Biochemist: The starting design is a nanobody against the bacterial addiction module toxin RelE.

Nanobody: EVKLVESGGGLVQPGGSLRLSCAASGSISSFFNWGWYRQTPGKQRDLVADIIGSSLAFYGDSVKGRFTISRDNTKNTVYLQMNSLKPEDTAVYYCYGLSGDSKGYWGQGTQVTVSS

RelE: MSYKVITLSYFDKQAKRLVKKYPSLKQELISLIESLQNNPTQGVGIGNNCFKIRIAIASKGKGKRGGARIISHVHIDKEKVYLLSMYDKAEQENISDLQIKALLNLIH

A model of the two together, with the target as the first chain:
Amino acid sequence: MSYKVITLSYFDKQAKRLVKKYPSLKQELISLIESLQNNPTQGVGIGNNCFKIRIAIASKGKGKRGGARIISHVHIDKEKVYLLSMYDKAEQENISDLQIKALLNLIH
Amino acid sequence: EVKLVESGGGLVQPGGSLRLSCAASGSISSFFNWGWYRQTPGKQRDLVADIIGSSLAFYGDSVKGRFTISRDNTKNTVYLQMNSLKPEDTAVYYCYGLSGDSKGYWGQGTQVTVSS
Repeated sequence: MSYKVITLSYFDKQAKRLVKKYPSLKQELISLIESLQNNPTQGVGIGNNCFKIRIAIASKGKGKRGGARIISHVHIDKEKVYLLSMYDKAEQENISDLQIKALLNLIH
Repeated sequence: EVKLVESGGGLVQPGGSLRLSCAASGSISSFFNWGWYRQTPGKQRDLVADIIGSSLAFYGDSVKGRFTISRDNTKNTVYLQMNSLKPEDTAVYYCYGLSGDSKGYWGQGTQVTVSS
């Protein structure tokens, strides 16, 4: 019925750093994970059942365009959503297809 | 239905260690945010540590490097390993879980006292 949200260690390291820099992101993550359990395909599709989700960084004042990005992968058969990567748009413009594929190889 | 039961609190000397456990019972399963808060009289409950999702852990500033949170889904239990305890860590420690039904659940609390 609902999806289980799983975070990779790569995502965890990125999220810990960003939440330290921007504490408001922790509540945004909690809210996103809650919503993903019932609505797993949020964001813009980028292939391989992966999605790019934008979240705002309240302290930056630029809304979602200047905020953080989360890359997800939805595994419909297992009812799981994997959070692969989280990055600040100001520090990283995008994530490459090669990096996405490398992260997908960590999922069994 | 869902109940959270803490254990492992007690009296310990400064520099000592304790391990808190919080077992979930009833129709459990998918706490997507699960962890520990603590409270001293007259103050709000403060985050000690929590896990978001399967493994993403956060810690309060005063406990980083000394405390470690973990969860064991096969036992439906979350643990708090507390090392290098200080008198300032004296508090009632509460387990908190936020489940997939958007309900938050609190345990009854366990007293931790760090005193020589």

How does it sit?

Structural biologist: All structures and binding effects here are computed rather than measured. Numbering is sequential along each chain, not by an antibody scheme.

Phe32 in CDR1 rests against RelE's helical Ile30, Ile33, Glu34 and Gln37. In CDR2, Ile52 meets RelE's Lys26, Ile30 and Ile33, while Leu56 and Phe58 cover its helical surface around Lys16. The nanobody's Asp50 forms a salt bridge with RelE's Lys26, and Ser54, Ser55 and CDR3's Ser102 supply hydrogen bonds.

Biochemist: For binding, is Phe32Leu/Ser55Ala an improvement or a regression?

Structural biologist: A predicted regression, with no reliable pose. Leucine is smaller than the ring it replaces, and alanine lacks the hydroxyl of Ser55, which hydrogen-bonds to RelE's Thr7 and Asp12. Either loss could matter. The start remains the working design.

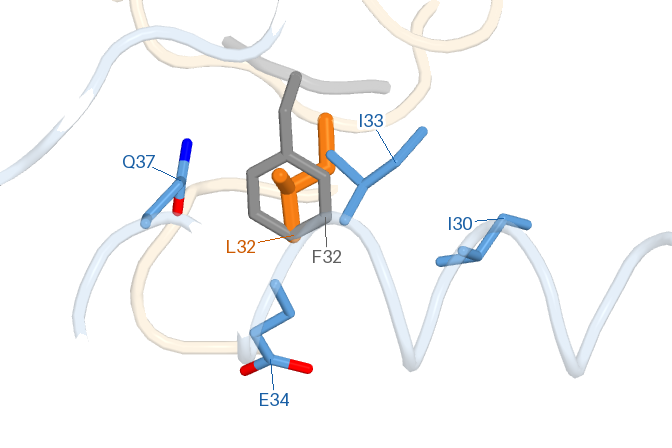
Phe32Leu, old side chain gray and new orange, with RelE's Ile30, Ile33, Glu34 and Gln37 in blue. Only one of the repeated predictions is pictured each time, with dashes for its possible hydrogen bonds; the text follows the consensus of the predictions, so the two can differ.

Biochemist: Does Phe32Leu/Leu56Asn show enhanced affinity?

Structural biologist: No, predicted affinity is greatly diminished. Leu56 lies against RelE's Asp12, Ala15 and Lys16. Even charged residues offer nonpolar carbon atoms, which asparagine may cover poorly, though this variant's placement is uncertain.

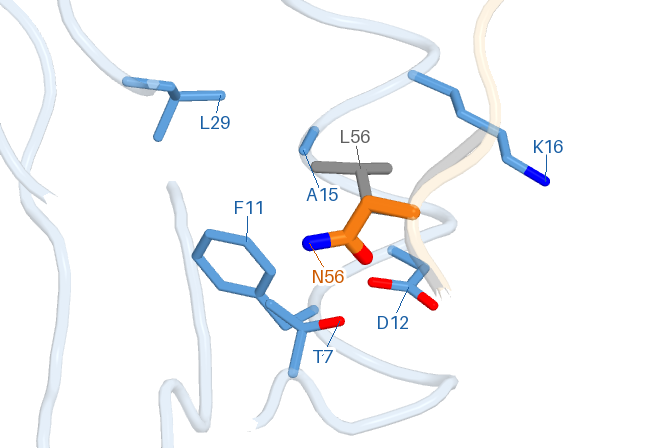
Leu56Asn overlaid on the earlier pose, near RelE's Asp12, Ala15 and Lys16.

Biochemist: Is Phe32Met/Ser55Asn a neutral change?

Structural biologist: No, it is predicted to be detrimental. Of the ring's partners, Met32 keeps only RelE's Glu34. Asn55 merely grazes RelE's Asp12, and both it and Ser54 lose their hydrogen bonds to the target. Thinner packing and looser anchoring may both contribute.

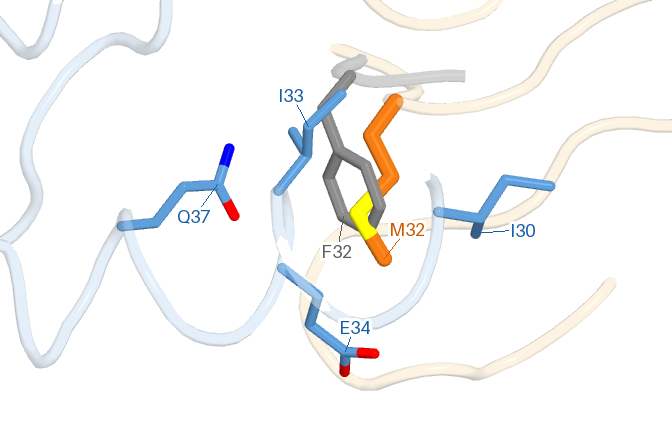
Phe32Met beside RelE's Ile30, Ile33, Glu34 and Gln37.

Biochemist: Is Phe32Ile/Gly53Leu an improvement or a regression?

Structural biologist: A large predicted improvement, and it becomes the working design. Gly53 hardly reaches RelE's strand residue Val5, whereas Leu53 nestles against both Val5 and Ile33. Ile32 keeps RelE's Ile33 and Glu34 but gives up Ile30 and Gln37. Ile52 retains only RelE's Ile30, and Ser54 loses its bond to the target backbone. The newly covered hydrophobic patch plausibly outweighs those losses, although neither substitution appears alone.

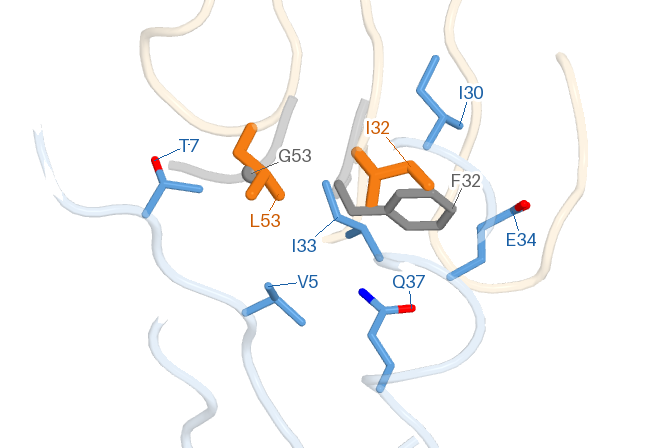
Phe32Ile/Gly53Leu with RelE's Val5, Ile30, Ile33 and Glu34.

Biochemist: Does Ala57Gly/Ser102Leu enhance affinity over that working design?

Structural biologist: No, computed binding falls sharply, and the pose shifts. Gly57, like alanine, only brushes RelE's Lys16. Leu102 trades a hydrogen bond to RelE's Glu34 for glancing contact with Ile30 and Glu34. That trade may hurt, as may glycine's flexibility.

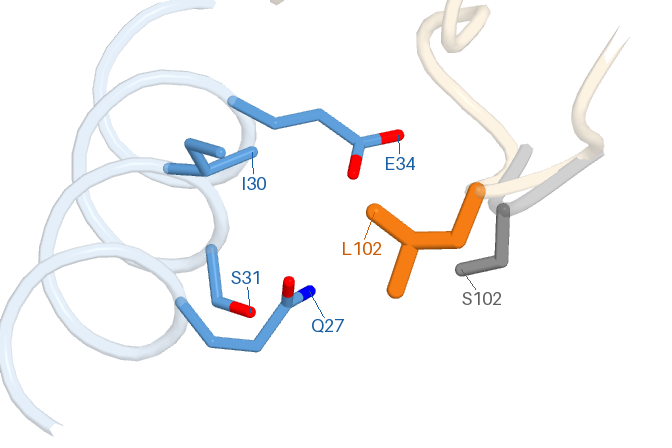
Ser102Leu near RelE's Ile30 and Glu34, with the old binder overlaid on the new pose.

Biochemist: Is Ile52Ser/Leu56Met neutral for binding?

Structural biologist: No, it is modelled as very detrimental, without a dependable pose. Serine is probably too small and polar to replace Ile52 against RelE's Ile30, while flexible methionine may fit less snugly than Leu56.

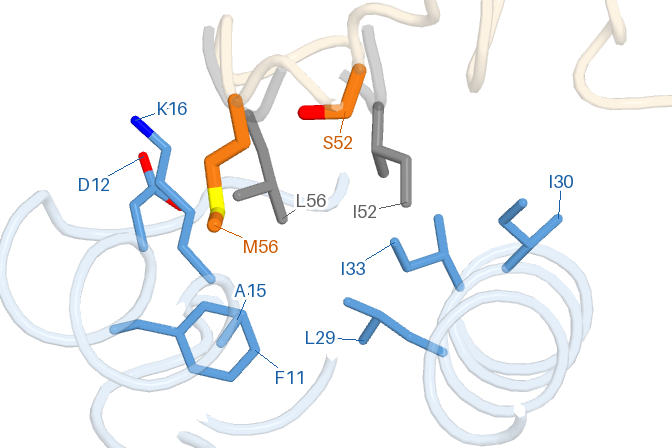
Ile52Ser/Leu56Met on the earlier pose, near RelE's Ala15, Lys16 and Ile30.

Biochemist: Is Ile52Gly/Leu98Gly a gain or a regression?

Structural biologist: A large predicted regression. Ile52 leans on RelE's Ile30, and CDR3's Leu98 skims it. Removing both side chains could uncover that hydrophobic residue and loosen the loops, but the new contacts are unresolved.

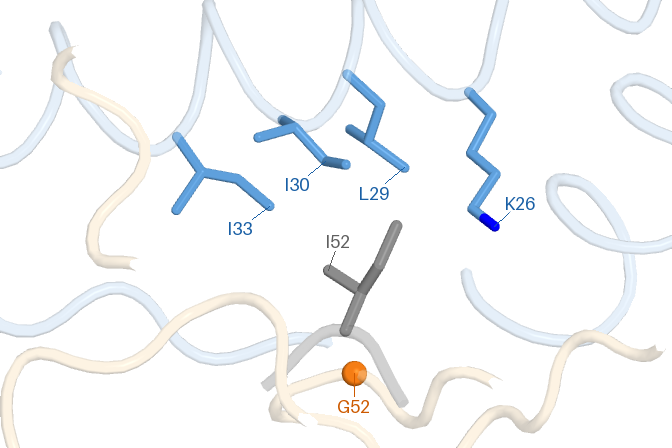
Ile52Gly on the earlier pose, near RelE's Lys26, Ile30 and Ile33.

Biochemist: Does Leu56Asp/Leu98Phe show enhanced affinity?

Structural biologist: No, expected affinity is much lower, and no clear arrangement emerges. Aspartate would replace leucine's packing with a negative charge beside RelE's Asp12, suggesting repulsion. The bulkier Phe98's share is unknown.

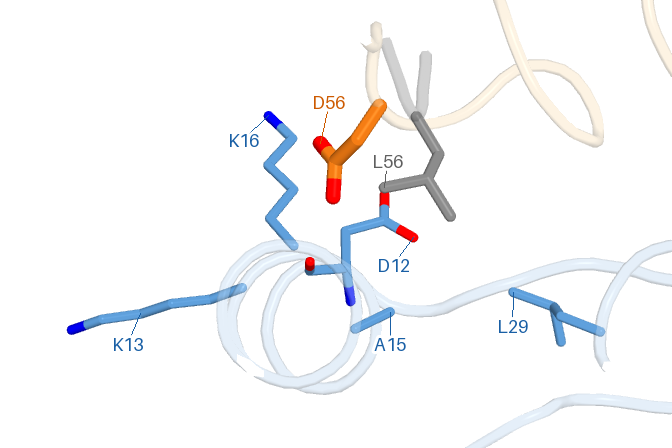
Leu56Asp on the earlier pose, near RelE's Asp12, Ala15 and Lys16.

Biochemist: Is Leu53Gly/Ser102Asp a neutral change?

Structural biologist: No, it is strongly detrimental in the prediction, with uncertain docking. Returning to glycine removes the side chain covering RelE's Val5 and Ile33. Asp102 may also repel RelE's Glu34, serine's hydrogen-bond partner, so Leu53's contribution is still not isolated.

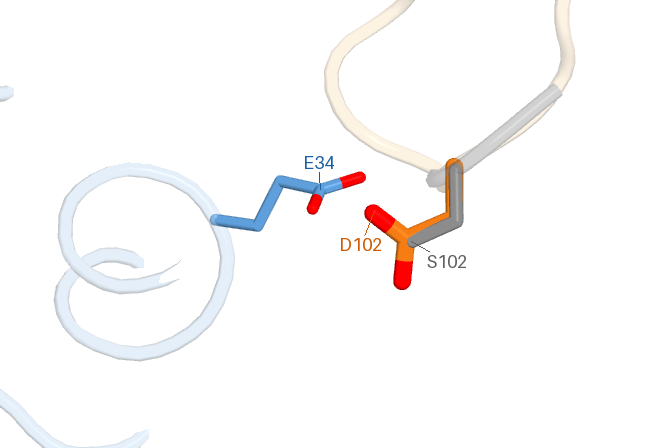
Ser102Asp on the earlier pose, beside RelE's Glu34.

Biochemist: Is Ile32Ser/Ile52Tyr an improvement or a regression?

Structural biologist: A steep computed regression, lacking a trustworthy pose. The two isoleucines cover RelE's Ile30, Ile33 and Glu34. Serine may underfill one site while tyrosine crowds the other.

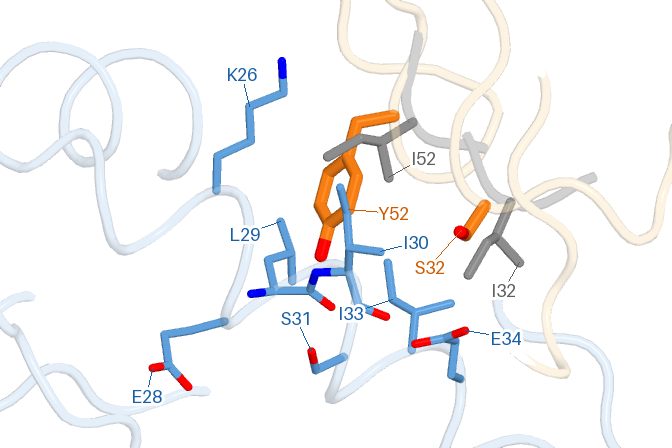
Ile32Ser/Ile52Tyr on the earlier pose, near RelE's Ile30, Ile33 and Glu34.

Biochemist: Does Leu56Tyr/Phe58Met enhance affinity?

Structural biologist: No, predicted affinity drops greatly, and the geometry is unsettled. Methionine removes the flat ring resting on RelE's Val19 and Lys26, and tyrosine may be too large for Leu56's place.

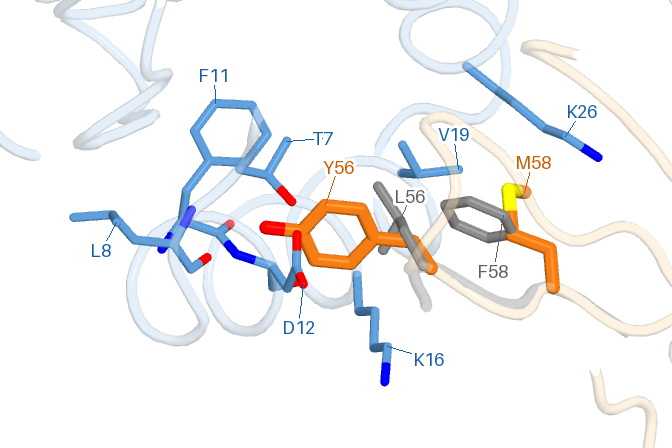
Leu56Tyr/Phe58Met on the earlier pose, near RelE's Asp12, Lys16, Val19 and Lys26.

Biochemist: Is Asp50Asn/Leu53Thr neutral?

Structural biologist: No, it is predicted to be highly detrimental. The pose is doubtful, but uncharged asparagine cannot keep the salt bridge to RelE's Lys26, and shorter, more polar threonine probably covers RelE's Val5 and Ile33 less well.

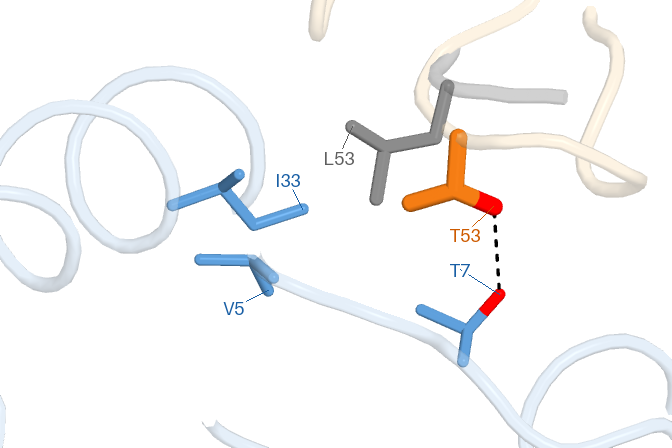
Leu53Thr with RelE's Val5, Thr7 and Ile33.

Biochemist: Does Ile32Arg/Leu56Lys improve binding or set it back?

Structural biologist: It sets modelled binding far back, leaving no convincing pose. Positive charges might seem suited to RelE's Glu34 and Asp12, but the nonpolar side chains being replaced pack against those acids. Close fit may matter more here than charge pairing.

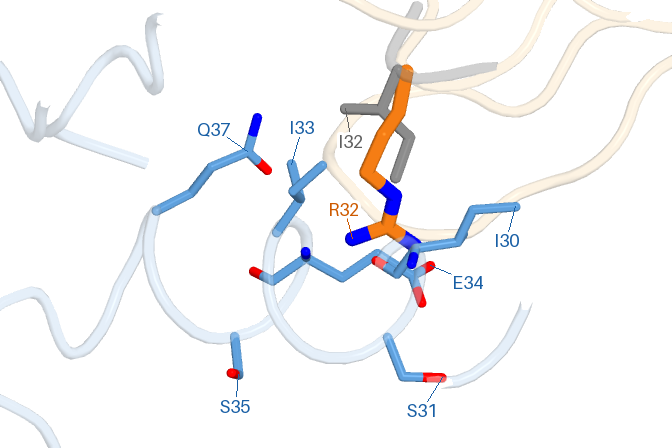
Ile32Arg on the earlier pose, near RelE's Ile33, Glu34 and Gln37.

Biochemist: Does Leu56Tyr/Ala57Asp show enhanced affinity?

Structural biologist: No, computed affinity is greatly diminished. Ala57 sits near RelE's Lys16, but without a reliable structure there is no evidence that aspartate pairs with it. Tyrosine may again crowd Leu56's site.

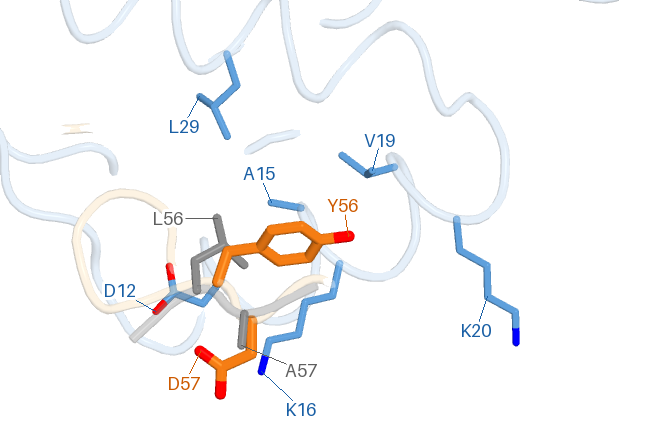
Leu56Tyr/Ala57Asp on the earlier pose, near RelE's Asp12, Ala15 and Lys16.

Biochemist: Is Leu53Lys/Phe58Leu neutral for binding?

Structural biologist: No, it is expected to be very harmful, and its placement is unclear. Lysine would bring charge onto RelE's hydrophobic Val5 and Ile33, while Leu58 may not span RelE's Val19 and Lys26 as the ring does.

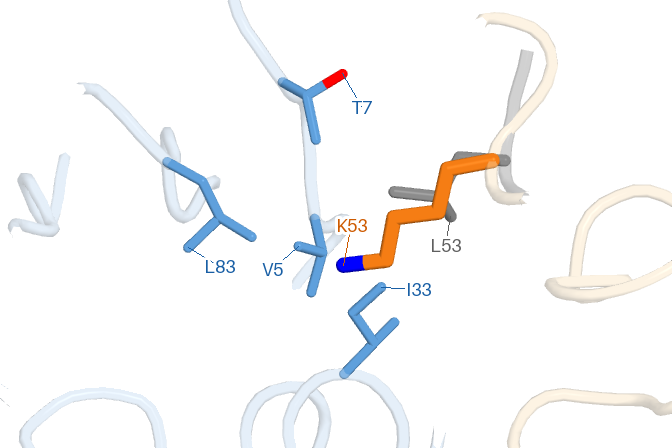
Leu53Lys on the earlier pose, near RelE's Val5, Thr7 and Ile33.

Biochemist: Is Ala57Phe/Leu98Pro an improvement or a regression?

Structural biologist: A large predicted regression. Light contacts with RelE's Lys16 and Ile30 disappear, yet Ile32 gains packing on RelE's Ile30, and Ser55 a hydrogen bond to its Thr7. The contacts don't explain the result; proline might strain CDR3.

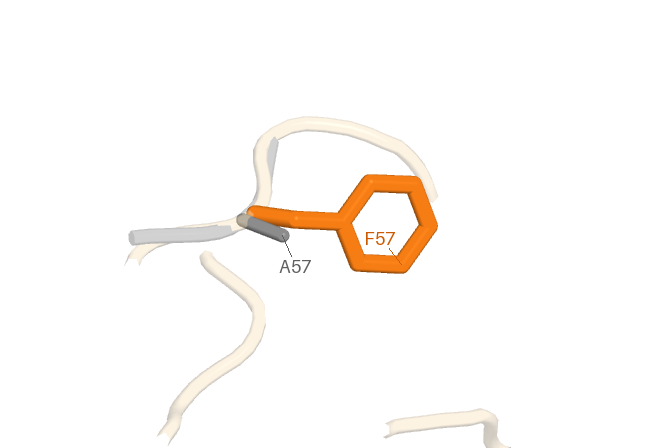
Ala57Phe, with no RelE residue close enough to draw.

Biochemist: Does Leu56Ile/Ser102Thr enhance affinity?

Structural biologist: No, modelled affinity is far lower. Ile56 keeps RelE's Asp12 and Lys16 but exchanges Ala15 for Phe11. Thr102 touches RelE's Glu34 without serine's hydrogen bond. Both substitutions add branching next to the backbone, suggesting that exact shape matters at one or both sites.

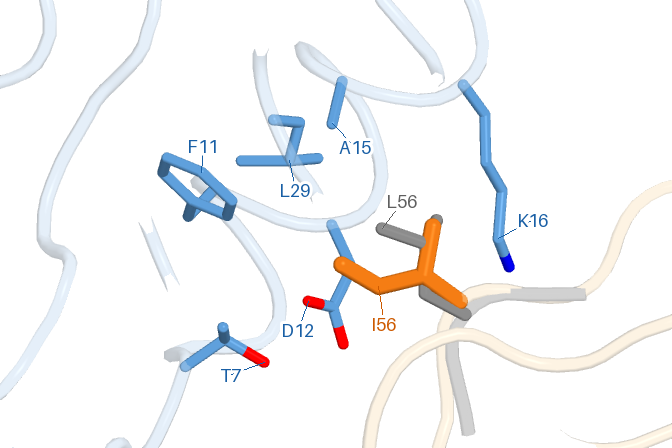
Leu56Ile with RelE's Phe11, Asp12, Ala15 and Lys16.

Biochemist: Is Trp34Leu/Ser54Glu a neutral change?

Structural biologist: No, it is predicted to be beneficial, and both substitutions join the working design. Neither position 34 in CDR1 nor 54 in CDR2 contacts RelE consistently, before or after. Ile32 does gain packing against RelE's Gln37, so the effect may be indirect, perhaps through loop positioning.

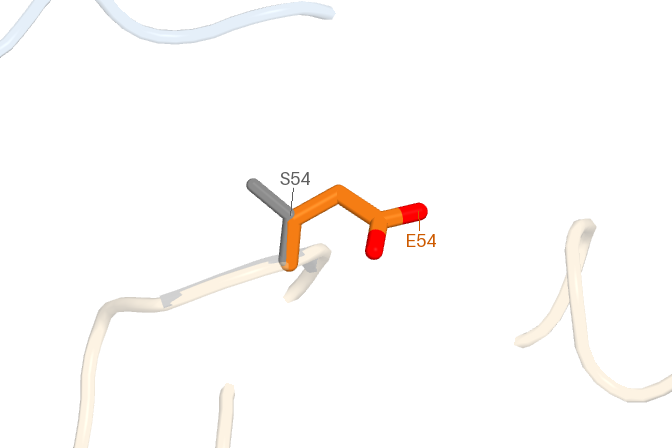
Ser54Glu, with no RelE residue near enough to show.

Biochemist: Which design is best overall?

Structural biologist: Phe32Ile/Trp34Leu/Gly53Leu/Ser54Glu, predicted to bind far better than the start, with a confidently modelled interface.

Its sequence: EVKLVESGGGLVQPGGSLRLSCAASGSISSFINLGWYRQTPGKQRDLVADIILESLAFYGDSVKGRFTISRDNTKNTVYLQMNSLKPEDTAVYYCYGLSGDSKGYWGQGTQVTVSS

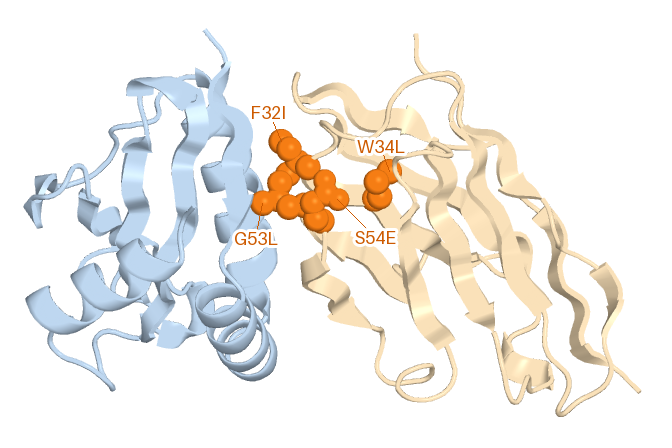
The final complex, RelE pale blue and nanobody pale orange, with the substituted side chains as orange spheres.

Biochemist: What does RelE want from a binder?

Structural biologist: The predictions favor closely fitted hydrophobic side chains, mostly from CDR2. The nanobody's Ile32, Ile52 and Leu53 cover RelE's Val5, Ile30 and Ile33 patch. Leu56 fits beside RelE's Ala15, and aromatic Phe58 spans its Val19 and Lys26. Around these, the predictions favor an acid at binder position 50 for RelE's Lys26, and small hydroxyl side chains at 55 and 102 for its Asp12 and Glu34.

They disfavor variants that put polar or charged groups at the packing positions, introduce tyrosine at 52 or 56, or sacrifice those serines' hydrogen bonds. Because the substitutions come in pairs, each position's preference remains an inference.